# Side-chain preferences of a nanobody against a DUF4254 protein

The target was a DUF4254 domain-containing protein from Actinomycetes, possibly a single domain of it: MDLPNSVSWTPRDDAELTAAWRLWLELSARAWPGSTWDGTPADAVRPLRDLVAVCNEIHSDYLADCPRRPGPRGEPPDPHGERPGSRGELVKLLQSLIFVAIWPLELWSDDERPLDADRAALLHTDLSAFAEYAAGVRSVLARGGGWTDIDATCNPMAPPAD

The starting binder was a 122-residue nanobody: DVQLVESGGGLVQPGGSLRLSCAASGFTLDNSSIGWFRQAPGKEREFIGAIFWSDGSTFYAVSVKGRFTISRDNSKNTLYLQMNSLRPEDTAVYYCAAKDFTRSLKPTEKYWGQGTLVTVSS

A model of the two together, with the target as the first chain:
Amino acid sequence: MDLPNSVSWTPRDDAELTAAWRLWLELSARAWPGSTWDGTPADAVRPLRDLVAVCNEIHSDYLADCPRRPGPRGEPPDPHGERPGSRGELVKLLQSLIFVAIWPLELWSDDERPLDADRAALLHTDLSAFAEYAAGVRSVLARGGGWTDIDATCNPMAPPAD
Amino acid sequence: DVQLVESGGGLVQPGGSLRLSCAASGFTLDNSSIGWFRQAPGKEREFIGAIFWSDGSTFYAVSVKGRFTISRDNSKNTLYLQMNSLRPEDTAVYYCAAKDFTRSLKPTEKYWGQGTLVTVSS
Repeated sequence: MDLPNSVSWTPRDDAELTAAWRLWLELSARAWPGSTWDGTPADAVRPLRDLVAVCNEIHSDYLADCPRRPGPRGEPPDPHGERPGSRGELVKLLQSLIFVAIWPLELWSDDERPLDADRAALLHTDLSAFAEYAAGVRSVLARGGGWTDIDATCNPMAPPAD
Repeated sequence: DVQLVESGGGLVQPGGSLRLSCAASGFTLDNSSIGWFRQAPGKEREFIGAIFWSDGSTFYAVSVKGRFTISRDNSKNTLYLQMNSLRPEDTAVYYCAAKDFTRSLKPTEKYWGQGTLVTVSS
């Protein structure tokens, strides 16, 4: 998989910009992995579960409205895309977040046992890897949308006008 | 009937290489993601890496990044795990697992192979 820094995204229209803004805010609102883990592994991955649920909601809403659209410069539709974000298509970024998130969720979501040293180290490694990936996706969105950390605190209801 | 069959395990010296295969039958990769896991006796199961069916992109655990490579052959419905620079701590039973992502939050079928043993002996 290409690292998130090697991919790019540019909004194709206002619907994609709005969906990307929502995703960017959700990534900005979650602590990775700086959350307190004085509970169980299942508790520790709850923000990840919540993010996947939001990603599915954004994906479902966006796909219902625009399955095949020209590129921002009138380019022909990219029927399949080669990688997440290669043509500025948000759907690939959403899918990649879900696919990366689902494997730590598979390991940890049902683990309600108190942590021991070995499981805590594995959990930290898994969450740190996801956090690094999510930070990369967040950066790709920020560059394409022209957003900064100040935007995340000032106007959560709508993307800043370009 | 969905089936995952791992093969290619064996005994290898430290620093050596080995390639595992995971042959899938009864479904195609286009709506699935396949991941590799391993479990040493008496230890927790550990995620190794996964591949996205749609574009072949991969994601790896930090412990194996740079040493292990996942690839696929869509014509054979087969995934591969190329393991290089093997260490004694890589000794484990290696499993592939597949998950249907048609609805990513819905509890869906999970399929596990029987596993293949890799022993890295010093």

The site was largely helical, with a hydrophobic face formed by target Phe99, Val100, Ile102, Trp103 and Leu107. The nanobody met it with framework residues and the CDR2 and CDR3 loops, adding salt bridges to target Glu106 and Arg113. Residues are numbered sequentially along each chain, not by an antibody scheme.

All structures and outcomes were computationally predicted rather than measured. Each design was made by mutating the baseline, the best binder up to that point, and was compared with it.

## CDR2 and CDR3 along the hydrophobic face

The first design changed Ala50 to Phe and Lys110 to Tyr. Ala50 had grazed target Trp103, while Lys110 had formed a salt bridge with target Glu106. With both mutations, the predicted association seemed to hold, and the baseline was kept. The binder shifted, bringing Phe50 against target Ser96 and Phe99, and Tyr110 against target Ile102 and Glu106. New contacts may have offset the loss of salt bridges from binder positions 44 and 110.

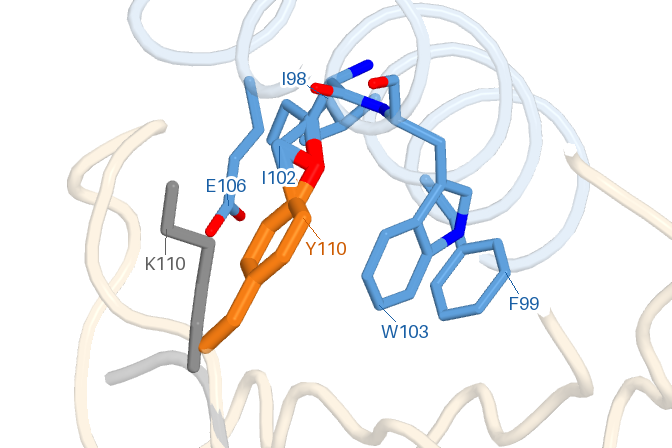
Lys110 to Tyr near target Ile102 and Glu106, with the old binder superposed on the new pose (old side chain gray, new orange, target blue). The close-ups each come from a single predicted structure, whose polar contacts are dashed; the discussion ignores those that don't recur across predictions.

The next design changed Asp55, which had no stable contact, to Asn, and Phe101, which lay against target Phe99 and Ile102, to Leu. Its computed binding was probably indistinguishable from the baseline's, and neither mutation was retained. Asn55 brushed target Ser96 and Leu101 still met target Phe99, suggesting that an aliphatic group could stand in for the ring.

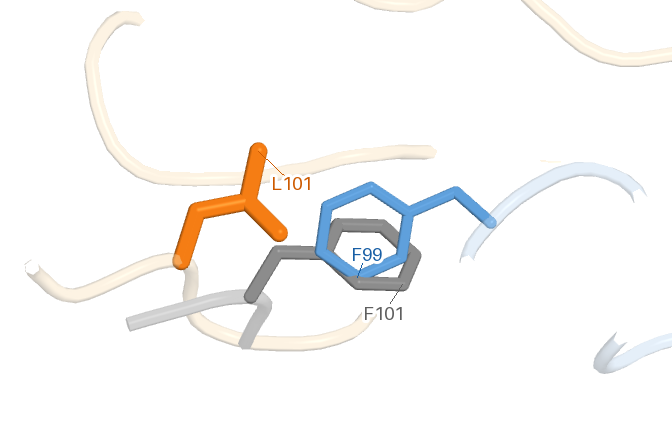
Phe101 to Leu beside target Phe99, with the old binder superposed on the new pose.

Binder Leu105, in marginal contact with target Asn56, was then changed to Tyr. This was neutral for predicted binding and was not adopted. The ring rested on target Val52 and the target's own Leu105, apparently accommodated without net benefit.

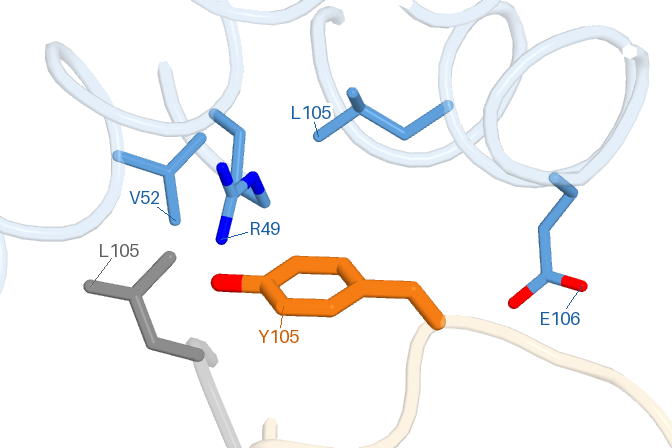
Binder Leu105 to Tyr near target Val52 and Leu105, with the old binder superposed on the new pose.

Phe52 to Val and Phe59 to Trp replaced two CDR2 rings, the first touching target Ser96 and Phe99, the second target Val100. Carrying both, the binder was predicted to bind worse than the baseline. No reliable pose emerged, so lost packing at position 52 could not be distinguished from crowding at 59.

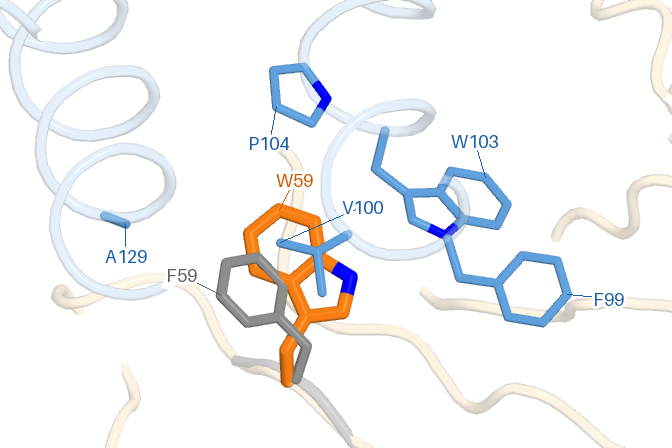
Phe59 to Trp near target Val100 and Trp103, with the variant superposed on the earlier pose.

Asp55 to Asn was next paired with Ser104 to Ile, at two positions lacking persistent contacts. The modelled association seemed unchanged, and the baseline stood. Asn55 hydrogen-bonded to target Ser96 and Ile104 met target His59 and Gln95, so added contacts did not guarantee a better design.

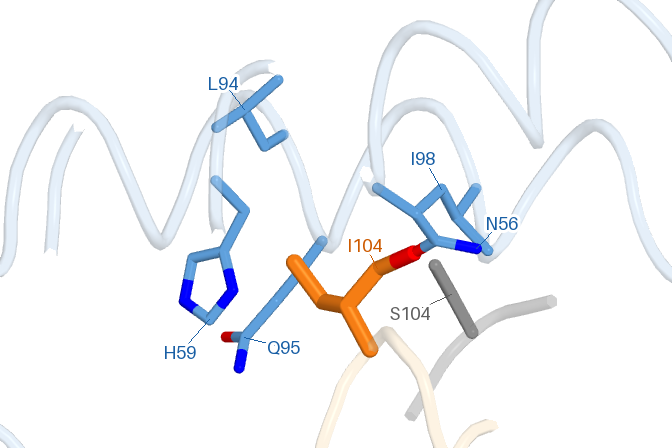
Ser104 to Ile near target His59 and Gln95, with the old binder superposed on the new pose.

Leu105 to Lys put a charge where the binder had skimmed target Asn56. Predicted binding was probably looser than the baseline's. The binder could not be placed with confidence, but the position may require a more hydrophobic side chain.

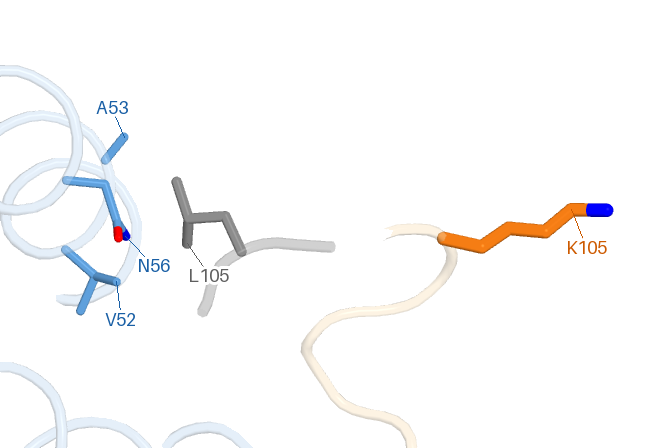
Leu105 to Lys near target Val52, Ala53 and Asn56, with the variant superposed on the earlier pose.

Phe101 to Ser removed the ring lying on target Phe99 and Ile102. It was a setback for predicted binding and gave no dependable pose. A small polar side chain presumably left these nonpolar residues poorly covered.

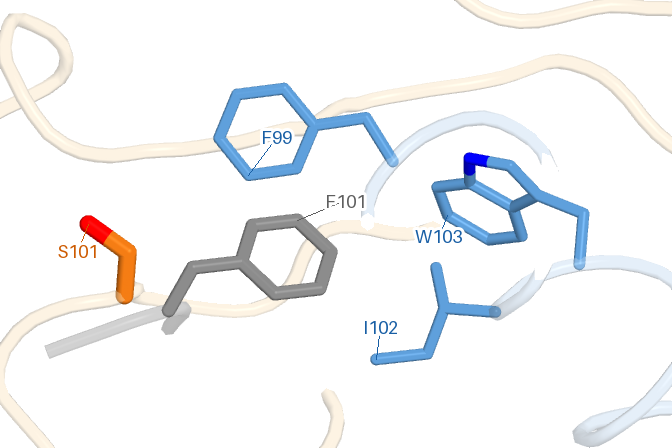
Phe101 to Ser near target Phe99, Ile102 and Trp103, with the variant superposed on the earlier pose.

Phe52, the partner of target Ser96 and Phe99, was changed to Ile, together with the unengaged Ser104 to Gly. This design was predicted to bind better and became the baseline. Ile52 kept both partners and Gly104 made no lasting contact, while binder Ser33 gained packing against target Trp103 and a hydrogen bond to the backbone of target Phe99. Reduced bulk or a more flexible CDR3 may have improved the fit, although neither mutation was tested alone.

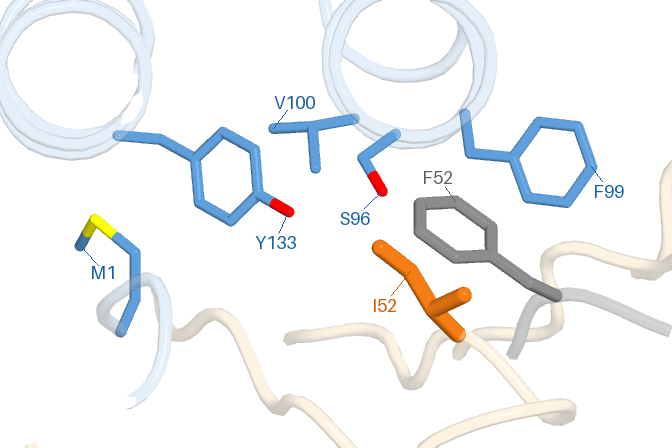
Phe52 to Ile among target Ser96, Phe99 and Val100.

## The target's N terminus, Phe99 and Glu106

Ser57 to Tyr was combined with Lys110 to Arg. Ser57 had no regular partner, whereas Lys110 paired with target Glu106. The predicted association seemed to deteriorate. Tyr57 reached target Asp2, Leu3, Pro4 and Tyr133, and Arg110 preserved the salt bridge, but binder Ser33 lost its hydrogen bond to the target backbone. The larger side chains may have disturbed the central fit.

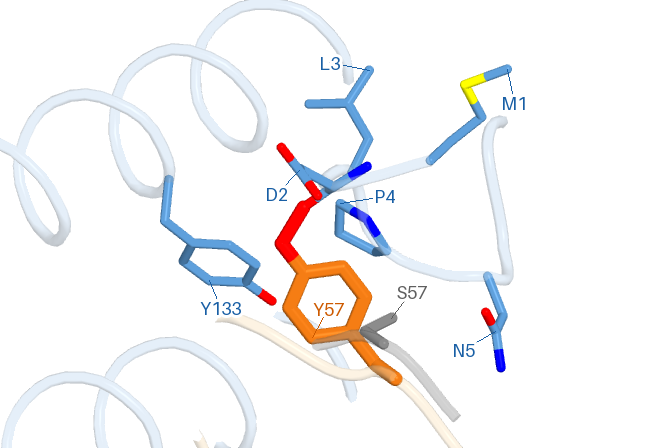
Ser57 to Tyr beside target Asp2, Leu3, Pro4 and Tyr133.

Phe101, now resting on target Ile98 and Phe99, was changed to Asp. Computed binding was probably far looser than the baseline's, with no trustworthy pose. Burying a carboxylate against nonpolar side chains is costly, a likely reason for the decline.

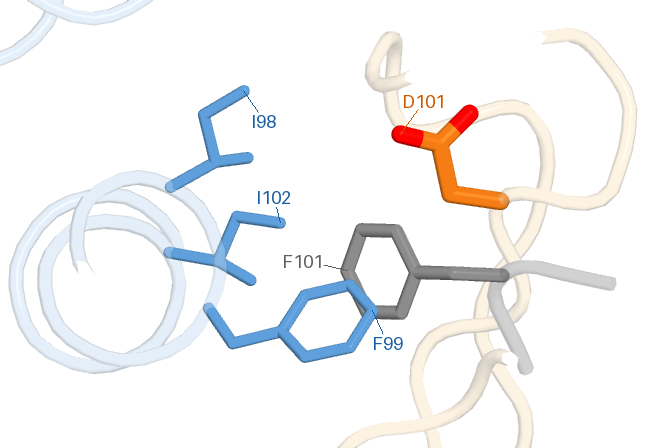
Phe101 to Asp beside target Ile98, Phe99 and Ile102.

Another design changed Ser32 to Ile and Phe59 to Tyr. Ser32 had lightly touched target Phe99, and Phe59 had contacted target Met1, Val100 and Ala129. The pair was a setback for predicted binding. Ile32 found no stable partner, Tyr59 met target Met1, Phe99 and Val100, and binder Ser33 lost its hydrogen bonds and its packing against target Trp103. That disruption may explain the result, but could not be assigned to either mutation.

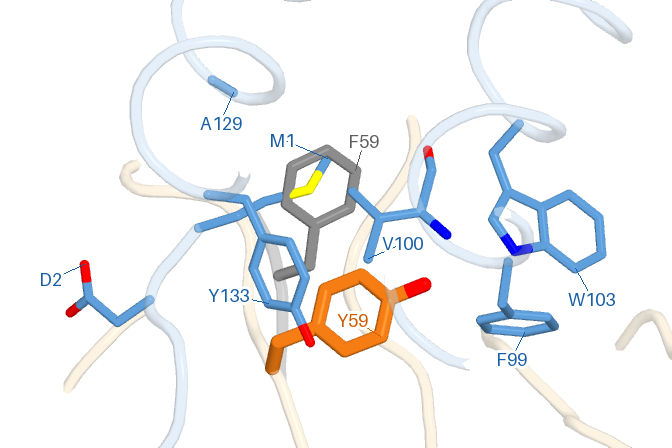
Phe59 to Tyr among target Met1, Phe99, Val100 and Ala129.

Lys110 to Asn removed a charged partner of target Glu106. Carrying it, the binder was expected to bind far worse than the baseline. No reliable pose was obtained, leaving the cause uncertain.

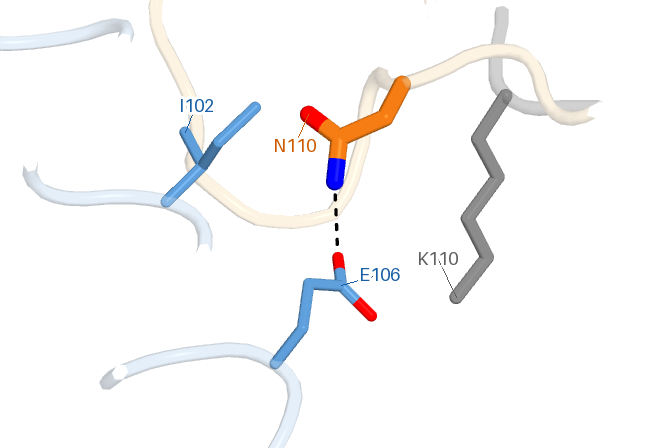
Lys110 to Asn near target Ile102 and Glu106.

Lys110 to Ser removed the same salt bridge. With this mutation, the predicted association seemed to improve, and Ser110 joined the baseline. It hydrogen-bonded to target Glu106, and binder Pro107 gained contact with target Ile102. Positive charge was thus dispensable here. The short side chain may have let CDR3 settle, although the contacts did not explain why Asn fared so differently.

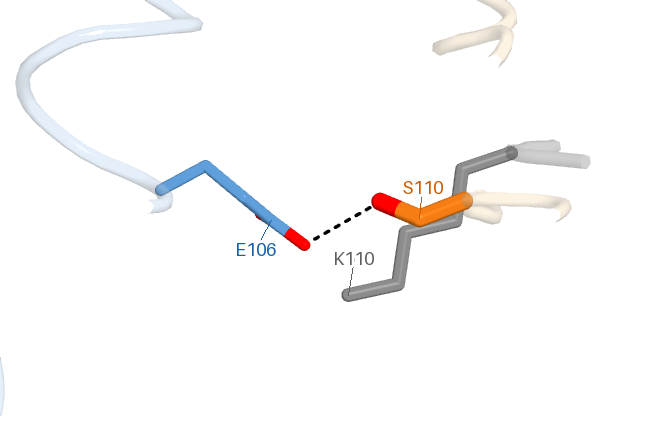
Lys110 to Ser beside target Glu106.

## Around target Trp103 and Ile98

Ser33 to Asp and Ala97 to Leu altered two neighbours of target Trp103. Both had lain against it, and Ser33 had also hydrogen-bonded to it and to the backbone of target Phe99. Modelled binding was probably far looser than the baseline's, and the binder could not be reliably positioned. Buried charge, crowding or both may have been responsible.

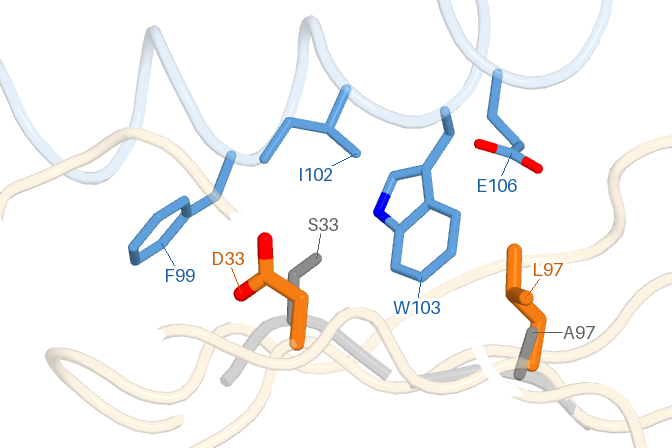
Ser33 to Asp and Ala97 to Leu around target Phe99, Ile102 and Trp103.

Binder Leu105, by now in contact with target His59, Gln95, Ile98 and Phe99, was changed to Ile. This was a large setback for predicted binding. Ile105 met target Cys55, Asn56, His59, Gln95 and Ile98, but binder Phe101 lost target Ile102, and binder Ser33 lost its bond to the target backbone and its packing against target Trp103. Isoleucine branches closer to the backbone than leucine does, which may have distorted the loop.

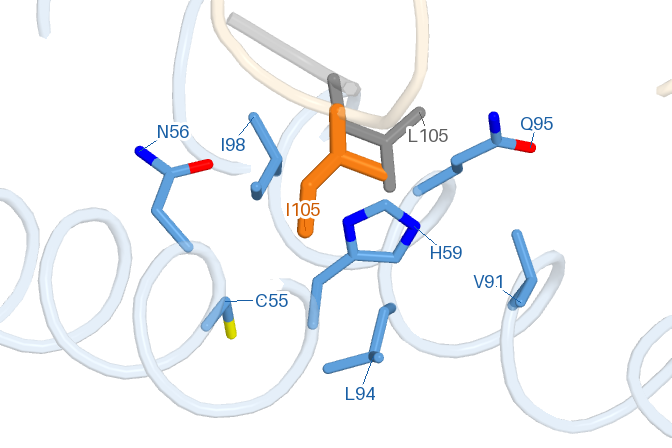
Leu105 to Ile among target Cys55, Asn56, His59, Gln95 and Ile98.

Asp100 to Gly was combined with Phe101 to Leu. Asp100 had no consistent contact, while Phe101 covered target Ile98, Phe99 and Ile102. Carrying both, the binder was predicted to bind better than the baseline, and both were retained. Gly100 grazed target Phe99, Leu101 lay against target Gln95, Ile98 and Phe99, and binder Pro107 reached target Val52. Target Phe99 lost its contact with binder Leu105 and its backbone bond to binder Ser33, so that bond was apparently not essential. Glycine may have let the loop repack, but its contribution was not isolated.

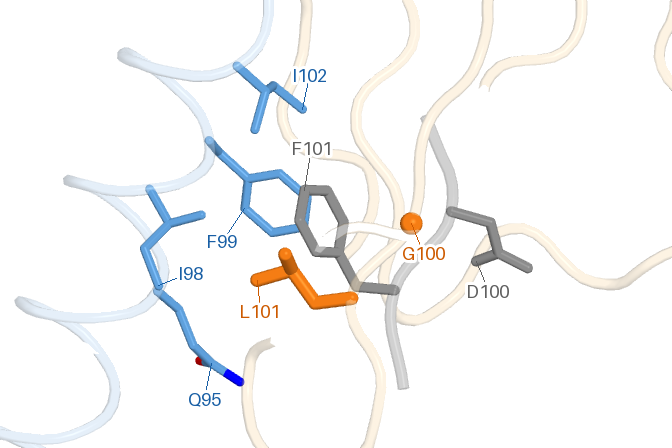
Asp100 to Gly and Phe101 to Leu near target Gln95, Ile98, Phe99 and Ile102.

## The interface as a whole

The best design carried Ile52, Gly100, Leu101, Gly104 and Ser110. It ranked far above the starting binder in predicted binding, and its interface was modelled with moderate confidence.

Its sequence was: DVQLVESGGGLVQPGGSLRLSCAASGFTLDNSSIGWFRQAPGKEREFIGAIIWSDGSTFYAVSVKGRFTISRDNSKNTLYLQMNSLRPEDTAVYYCAAKGLTRGLKPTESYWGQGTLVTVSS

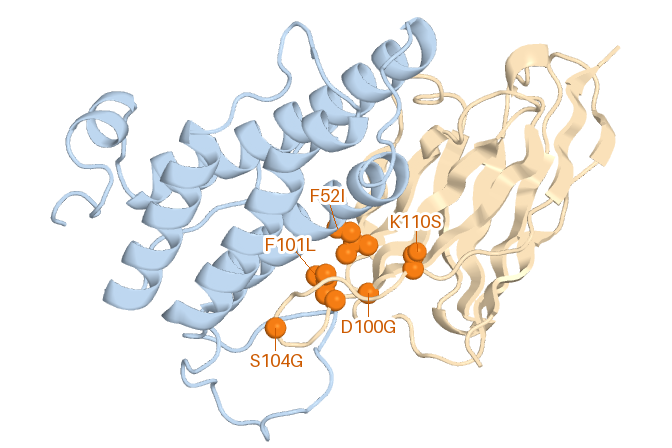
The final complex, with the target pale blue, the binder pale orange and side chains differing from the start as orange spheres.

The predictions favored close hydrophobic packing around target Ile98, Phe99 and Trp103. Binder Phe37, Phe47 and Phe59 surrounded the tryptophan alongside the small Ser33 and Ala97, while aliphatic Ile52, Leu101 and Leu105 covered the adjoining surface. Target Glu106 was met by a salt bridge from binder Lys99 and hydrogen bonds from binder Ser110 and Trp112, and target Arg113 by binder Glu44. Glycines at binder positions 100 and 104 were favored, though only as members of paired mutations.

In the binder, the predictions disfavored Ser or Asp at position 101, Lys or Ile at 105, and Asn at 110. Paired mutations that enlarged Phe59, put Tyr at 57 with Arg at 110, or brought charge and bulk to positions 33 and 97 also fared poorly. Overall, they favored compact side chains that preserved the central fit over larger ones that added contacts at its edges.